Scientist: Which surface of the acyl carrier protein from Belnapia does this 73-residue minibinder cover?

The target sequence is: MLHETVRNVLRRIDDVASSVDTLGNDADLFEAGLSSYGTVEVMVGLESALGIEFPEQMLTRDTFSSINALVRVLQTLRPATAMPAAGSDAVDANGWPVATETAR

The starting binder is: SSKEEEKRRIREEFSRKAKKLMMELRDLVRELQANLGDSELAEELREQIKRKYREFEKYFGPEPLEKELRKVN

Structure prediction before any mutation:
Amino acid sequence: MLHETVRNVLRRIDDVASSVDTLGNDADLFEAGLSSYGTVEVMVGLESALGIEFPEQMLTRDTFSSINALVRVLQTLRPATAMPAAGSDAVDANGWPVATETAR
Amino acid sequence: SSKEEEKRRIREEFSRKAKKLMMELRDLVRELQANLGDSELAEELREQIKRKYREFEKYFGPEPLEKELRKVN
């Protein structure tokens, strides 16, 4: 699930690394200590982990305000090829499409 | 009023500048990560990133914006 991917990235950010395992999905990350440095590191970390780029309009404080906020935005960025047919659109544990050659 | 119009302009400017600075920081952080083996370039990139973060902090979050809005009474 995307929540695990987001938590893995947060564990690498010194600002919040010690809190990540106790933070709720709706906990405010800035109140938990996420800095301006940390926000950019979260953005870059997620882009690298998921192979995406956040579009400019998503680069807002609200996007990075909680684990659930990040997940919500990331779900809008996955390729949603017009209501894809079931069975042809396999996804990994993060909720993103996987290559069919590596899927079972 | 003209004060409300000025406040709206400030909010839009802070949002636009914060987004632009985030995109520029993204590029610098990626460049640093790609060049960690070149210690001179990596140190130069870290200094550029530090300066860009200081600029970013002026526009990101509620406190800098609130300080600027207070000037508009």

Colleague: A largely helical face. Target V40, M43, V44, L59 and F64 form a hydrophobic patch, with acidic E47, E53 and E56 along one edge and F30, S36, Y37 and R61 nearby. The binder covers it mainly with its first two helices. All structures and outcomes here are computed, not measured, with binding changes reflecting how a model rates each variant's predicted interface.

Scientist: What happens with the replacements M22L in helix 1 and Y53E in helix 2?

Colleague: The variant ranks about level with the start, which remains our baseline. Leucine keeps methionine's contacts with target M43 and L59, trading F64 for V40. Glutamate gives up tyrosine's contact with target V40, stays against Y37 and hydrogen-bonds to S36. Gains and losses may cancel.

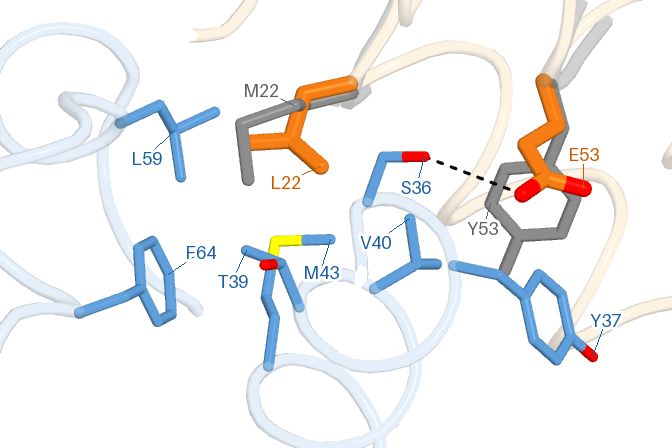
M22L and Y53E near target S36, Y37, V40, M43, L59 and F64, with old side chains gray, new ones orange and target residues blue. Dashes in these pictures mark polar contacts in a single prediction; the description keeps to bonds found in a majority of the models.

Scientist: And R30Y in helix 1 with F60W in helix 2?

Colleague: These are predicted to strengthen binding, and both enter the baseline. Arginine's salt bridges to target E47 and E53 give way to a tyrosine that rests on V44 and hydrogen-bonds to E47. Tryptophan keeps phenylalanine's contacts with target F30, S36, T39 and R61 and also reaches T60. Either new ring could help by burying more surface.

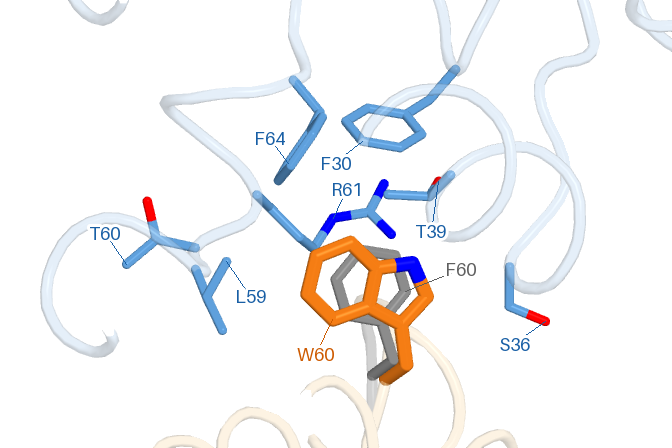
F60W beside target F30, S36, T39, T60 and R61.

Scientist: How about K17M in helix 1 and G61Q in the loop after helix 2?

Colleague: The modelled interaction gets stronger, so both carry forward. Neither residue at binder position 17 holds a lasting contact. Glycine only grazes target R61, while glutamine grazes S36 too, and binder W60 gains a backbone hydrogen bond to target R61. Replacing a flexible glycine may settle the loop, though the credit can't be divided.

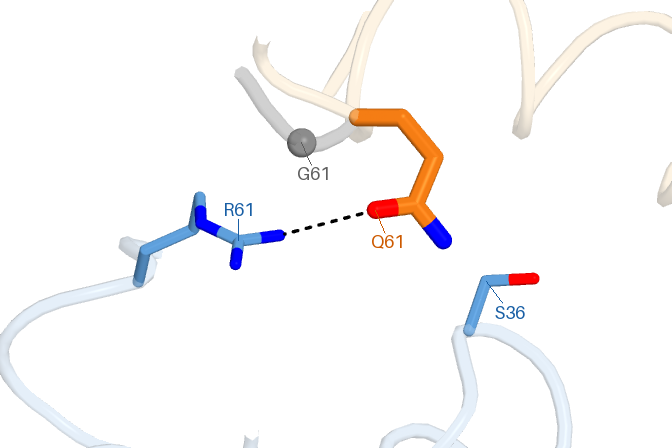
G61Q near target S36 and R61.

Scientist: What do L25F and R26I do, both in helix 1?

Colleague: The variant ranks far lower and is dropped. Phenylalanine adds target Y37 to leucine's contact with V40, while binder V29 loses target V44. Arginine forms salt bridges with target E47 and E53, hydrogen-bonds to the F54 backbone and lies against M43; isoleucine retains only M43. Losing that polar network is the likeliest cost.

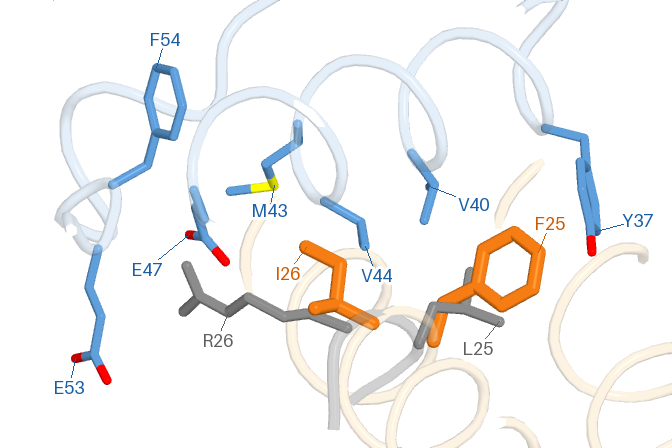
L25F and R26I near target Y37, V40, M43, E47, E53 and F54.

Scientist: What about R8E in helix 1 and K58Q in helix 2?

Colleague: Predicted binding is essentially unchanged, and so is the baseline. Neither position engages the target consistently before or after, which probably explains why removing these positive charges matters little.

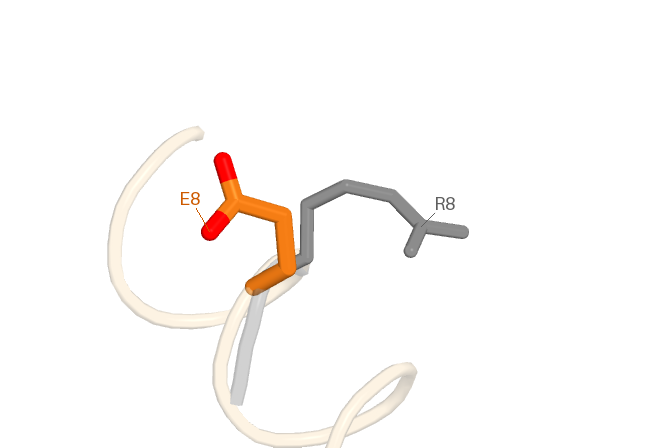
R8E, with no target residue near enough to be drawn.

Scientist: And M22D in helix 1 with P62L in helix 3?

Colleague: The modelled interaction gets much weaker, so neither stays. In the baseline, methionine nestles among target T39, M43, L59 and F64, and proline leans on target R61. The variant can't be placed reliably, so its contacts are unknown. Burying a charged aspartate in a hydrophobic patch would be costly, but losing proline's rigidity could also contribute.

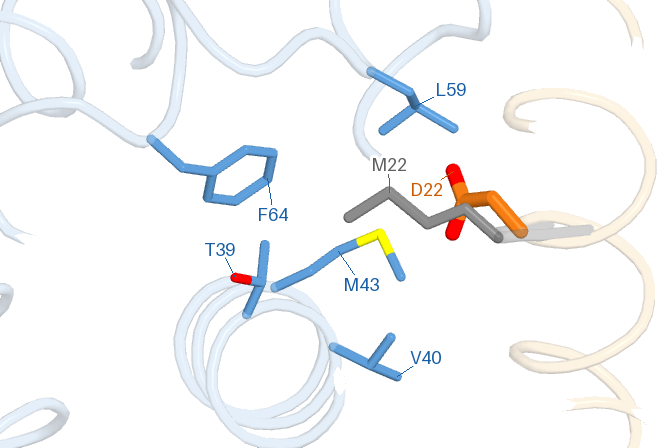
M22D, with the variant overlaid on the earlier design's pose, near target T39, M43, L59 and F64.

Scientist: What comes of R16E in helix 1 and Y53A in helix 2?

Colleague: This variant ranks higher and becomes the baseline. Tyrosine lies against target S36 and Y37, whereas alanine only brushes Y37, and binder V29 and I49 now reach that ring. Removing bulk may let them approach. Binder R16 has no persistent partner, and its glutamate replacement sits near target E56, where repulsion would be expected. The contacts suggest no benefit from that replacement.

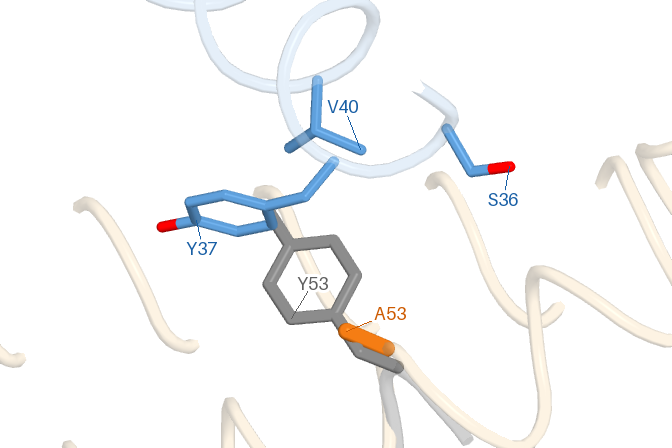
Y53A near target S36, Y37 and V40.

Scientist: How do M22Y and L25M fare in helix 1?

Colleague: They are predicted to weaken binding sharply, and the baseline stands. Methionine at binder position 25 touches target V40 as leucine does. Tyrosine keeps the old contacts with target V40, M43, L59 and F64 and hydrogen-bonds to the T39 backbone. However, binder K19, M23 and R26 lose contact with target L59, E56 and E53, respectively. The rigid ring may displace its neighbours.

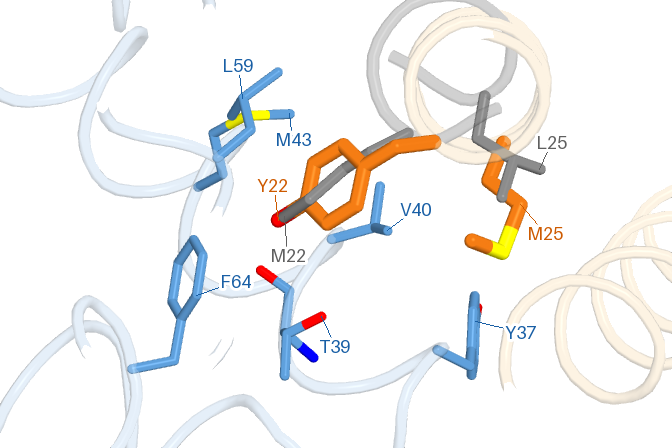
M22Y and L25M near target T39, V40, M43, L59 and F64.

Scientist: And F56L in helix 2 with Q61M in the loop?

Colleague: The variant ranks lower, so we keep neither. Phenylalanine spans target S36 and V40, but the smaller leucine reaches only S36. In this baseline, binder Q61 hydrogen-bonds to target S36, a bond methionine doesn't reproduce. Binder W60 also loses its backbone bond to target R61. Both replacements plausibly loosen this end of the interface.

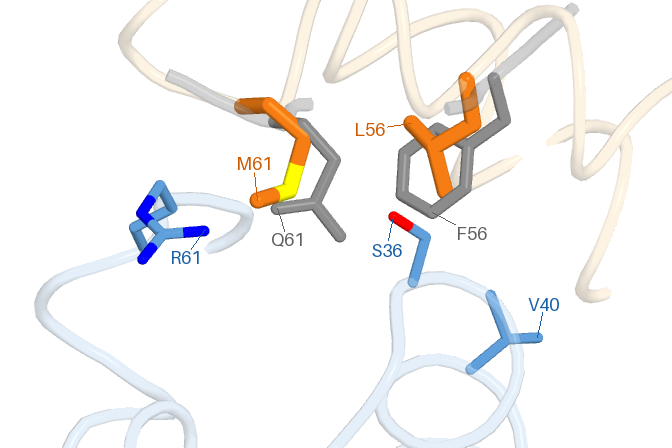
F56L and Q61M near target S36, V40 and R61.

Scientist: What about K19M and R26V in helix 1?

Colleague: The modelled interaction gets weaker, and the baseline holds. Methionine preserves lysine's contacts with target E56 and L59, though without the positive charge. Valine touches target M43 and V44 but cannot supply arginine's salt bridges or its bond to the F54 backbone. Hydrophobic contact alone seems a poor substitute there.

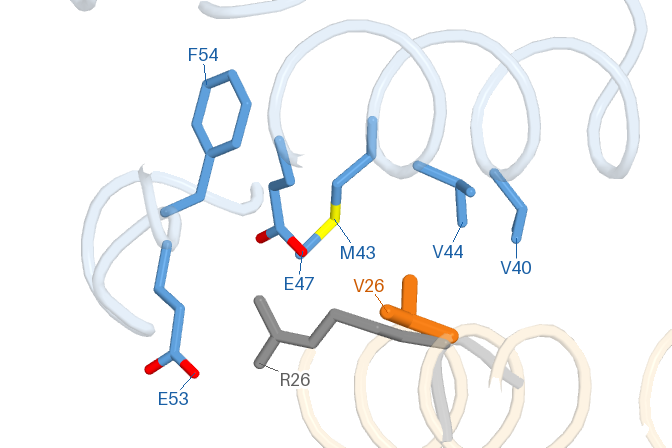
R26V near target M43, V44, E47, E53 and F54.

Scientist: What follows from K19A in helix 1 and Q61G in the loop?

Colleague: A large weakening of predicted binding, so both are discarded. Lysine's long chain lies along target E56 and L59, which alanine hardly reaches. Glycine removes glutamine's hydrogen bond to target S36, although binder E57 gains one there. Lost coverage and a more flexible loop could both matter.

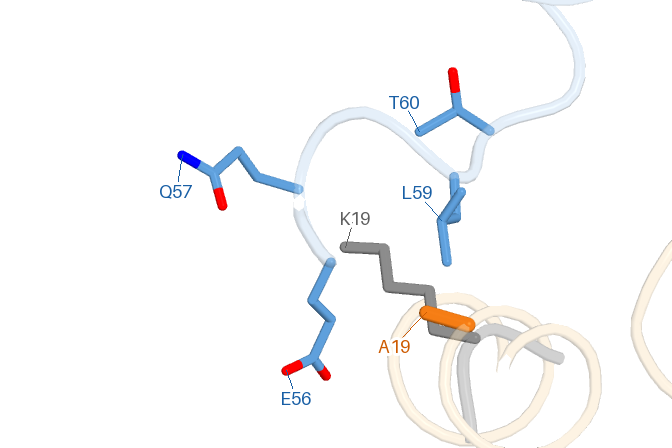
K19A near target E56 and L59.

Scientist: And R26M in helix 1 with F56M in helix 2?

Colleague: That ranks far below the baseline and isn't kept. At binder position 56, methionine retains phenylalanine's contacts with target S36 and V40. At position 26, it keeps only target M43, losing arginine's bonds to E47, E53 and F54. Binder M22 also slips off target T39 and V40. Length without charge appears insufficient at position 26.

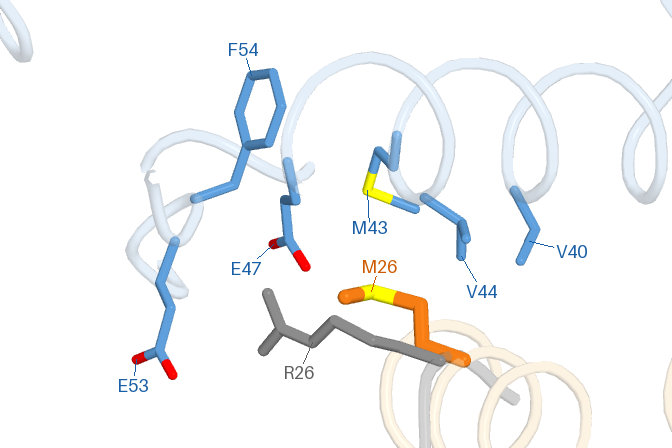
R26M near target M43, E47, E53 and F54.

Scientist: How about M23S and R26Y in helix 1?

Colleague: Binding is predicted to weaken greatly, leaving the baseline in place. Methionine covers target E56 and L59, while the short serine has no stable partner. Tyrosine touches target M43 and V44 and hydrogen-bonds to E47, but arginine's salt bridges disappear, as does binder Y30's bond to target E47. A neutral hydroxyl probably can't satisfy this acidic edge as arginine does.

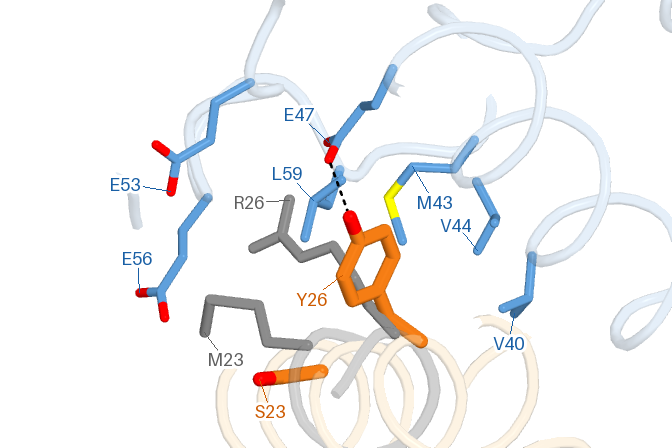
M23S and R26Y near target M43, V44, E47, E53, E56 and L59.

Scientist: What do A53E and E57D do in helix 2?

Colleague: The ranking hardly moves, and neither is adopted. Glutamate at binder position 53 meets target Y37 more fully than alanine. At position 57, aspartate hydrogen-bonds to target S36, which the old glutamate rests against. Meanwhile binder Q61 loses its bond to that serine, and binder F56 and W60 lose target V40 and F64, respectively. It looks like an even trade.

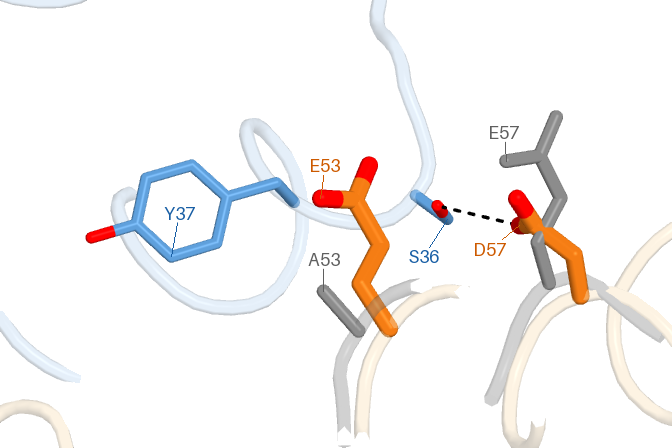
A53E and E57D beside target S36 and Y37.

Scientist: And V29A in helix 1 with I49R in helix 2?

Colleague: The modelled interaction stays about as strong, so the baseline is unchanged. Alanine only skims target Y37 and V44, where valine fits closely. Arginine lies against target Y37 as isoleucine does, and binder L25 now reaches that ring too, perhaps compensating.

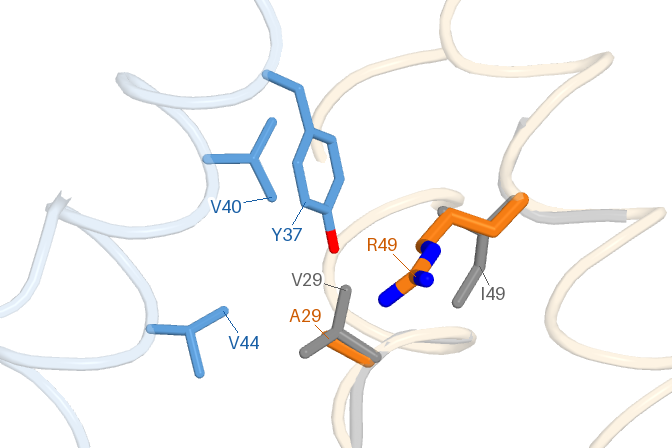
V29A and I49R near target Y37, V40 and V44.

Scientist: What happens with K19P and M22Y in helix 1?

Colleague: The variant ranks much lower and is set aside. Proline keeps lysine's contact with target E56 but loses L59, and it tends to disrupt helices. Tyrosine retains methionine's partners and adds hydrogen bonds to target T39 and the V40 backbone. Yet binder R26 loses its bond to the target F54 backbone. Both variants with this tyrosine disturb binder R26, suggesting crowding, though neither isolates it.

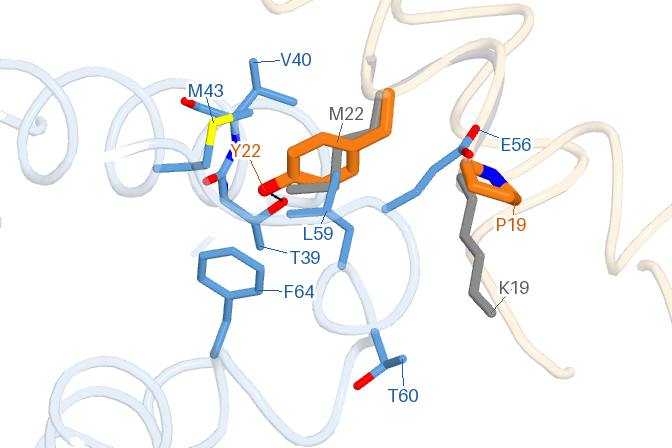
K19P and M22Y near target T39, V40, M43, E56, L59 and F64.

Scientist: And I49Y with W60Y, both in helix 2?

Colleague: They are predicted to weaken binding substantially, so neither carries forward. Tyrosine at binder position 49 adds target V40 to isoleucine's contact with Y37, while binder M22 loses target V40 and binder V29 loses target Y37. At position 60, tyrosine keeps target F30, S36, T39 and R61 but misses L59, T60 and F64, which tryptophan reaches. Crowding at one site and underfilling at the other may both contribute.

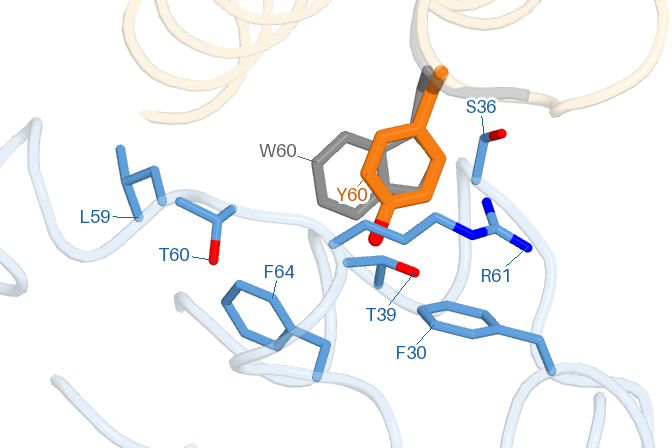
W60Y near target F30, S36, T39, L59, T60, R61 and F64.

Scientist: Which design comes out best overall?

Colleague: The baseline carrying R16E, K17M, R30Y, Y53A, F60W and G61Q. It ranks far higher than the start, and its interface is predicted with confidence.

Its sequence is: SSKEEEKRRIREEFSEMAKKLMMELRDLVYELQANLGDSELAEELREQIKRKAREFEKYWQPEPLEKELRKVN

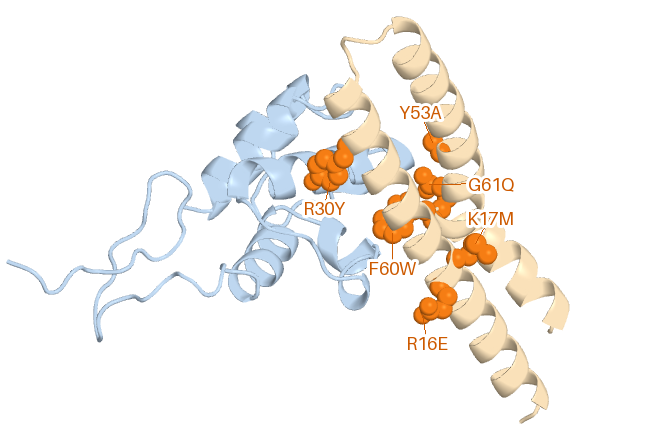
The whole final complex, with the target pale blue, the binder pale orange and side chains that differ from the start as orange spheres.

Scientist: So what does this target want from a binder?

Colleague: The replacements come in pairs, so individual assignments are inferences. The predictions favor a flexible hydrophobic side chain like binder M22 in the patch around target M43, L59 and F64, with leucine apparently tolerated. They favor arginine at binder position 26, bridging target E47 and E53 and bonding to the F54 backbone; every variant lacking it ranks lower.

They also favor the broad ring of binder W60 between target F30 and F64, binder Y30 against target V44 and E47, and binder F56 and Q61 around target S36. Long side chains at binder positions 19 and 23 suit target E56 and L59. Near target Y37 there is more freedom, with alanine or glutamate accommodated at binder position 53.

On these predictions, avoid aspartate or tyrosine at binder position 22, alanine or proline at 19, glycine at 61 and, above all, giving up the arginine at 26.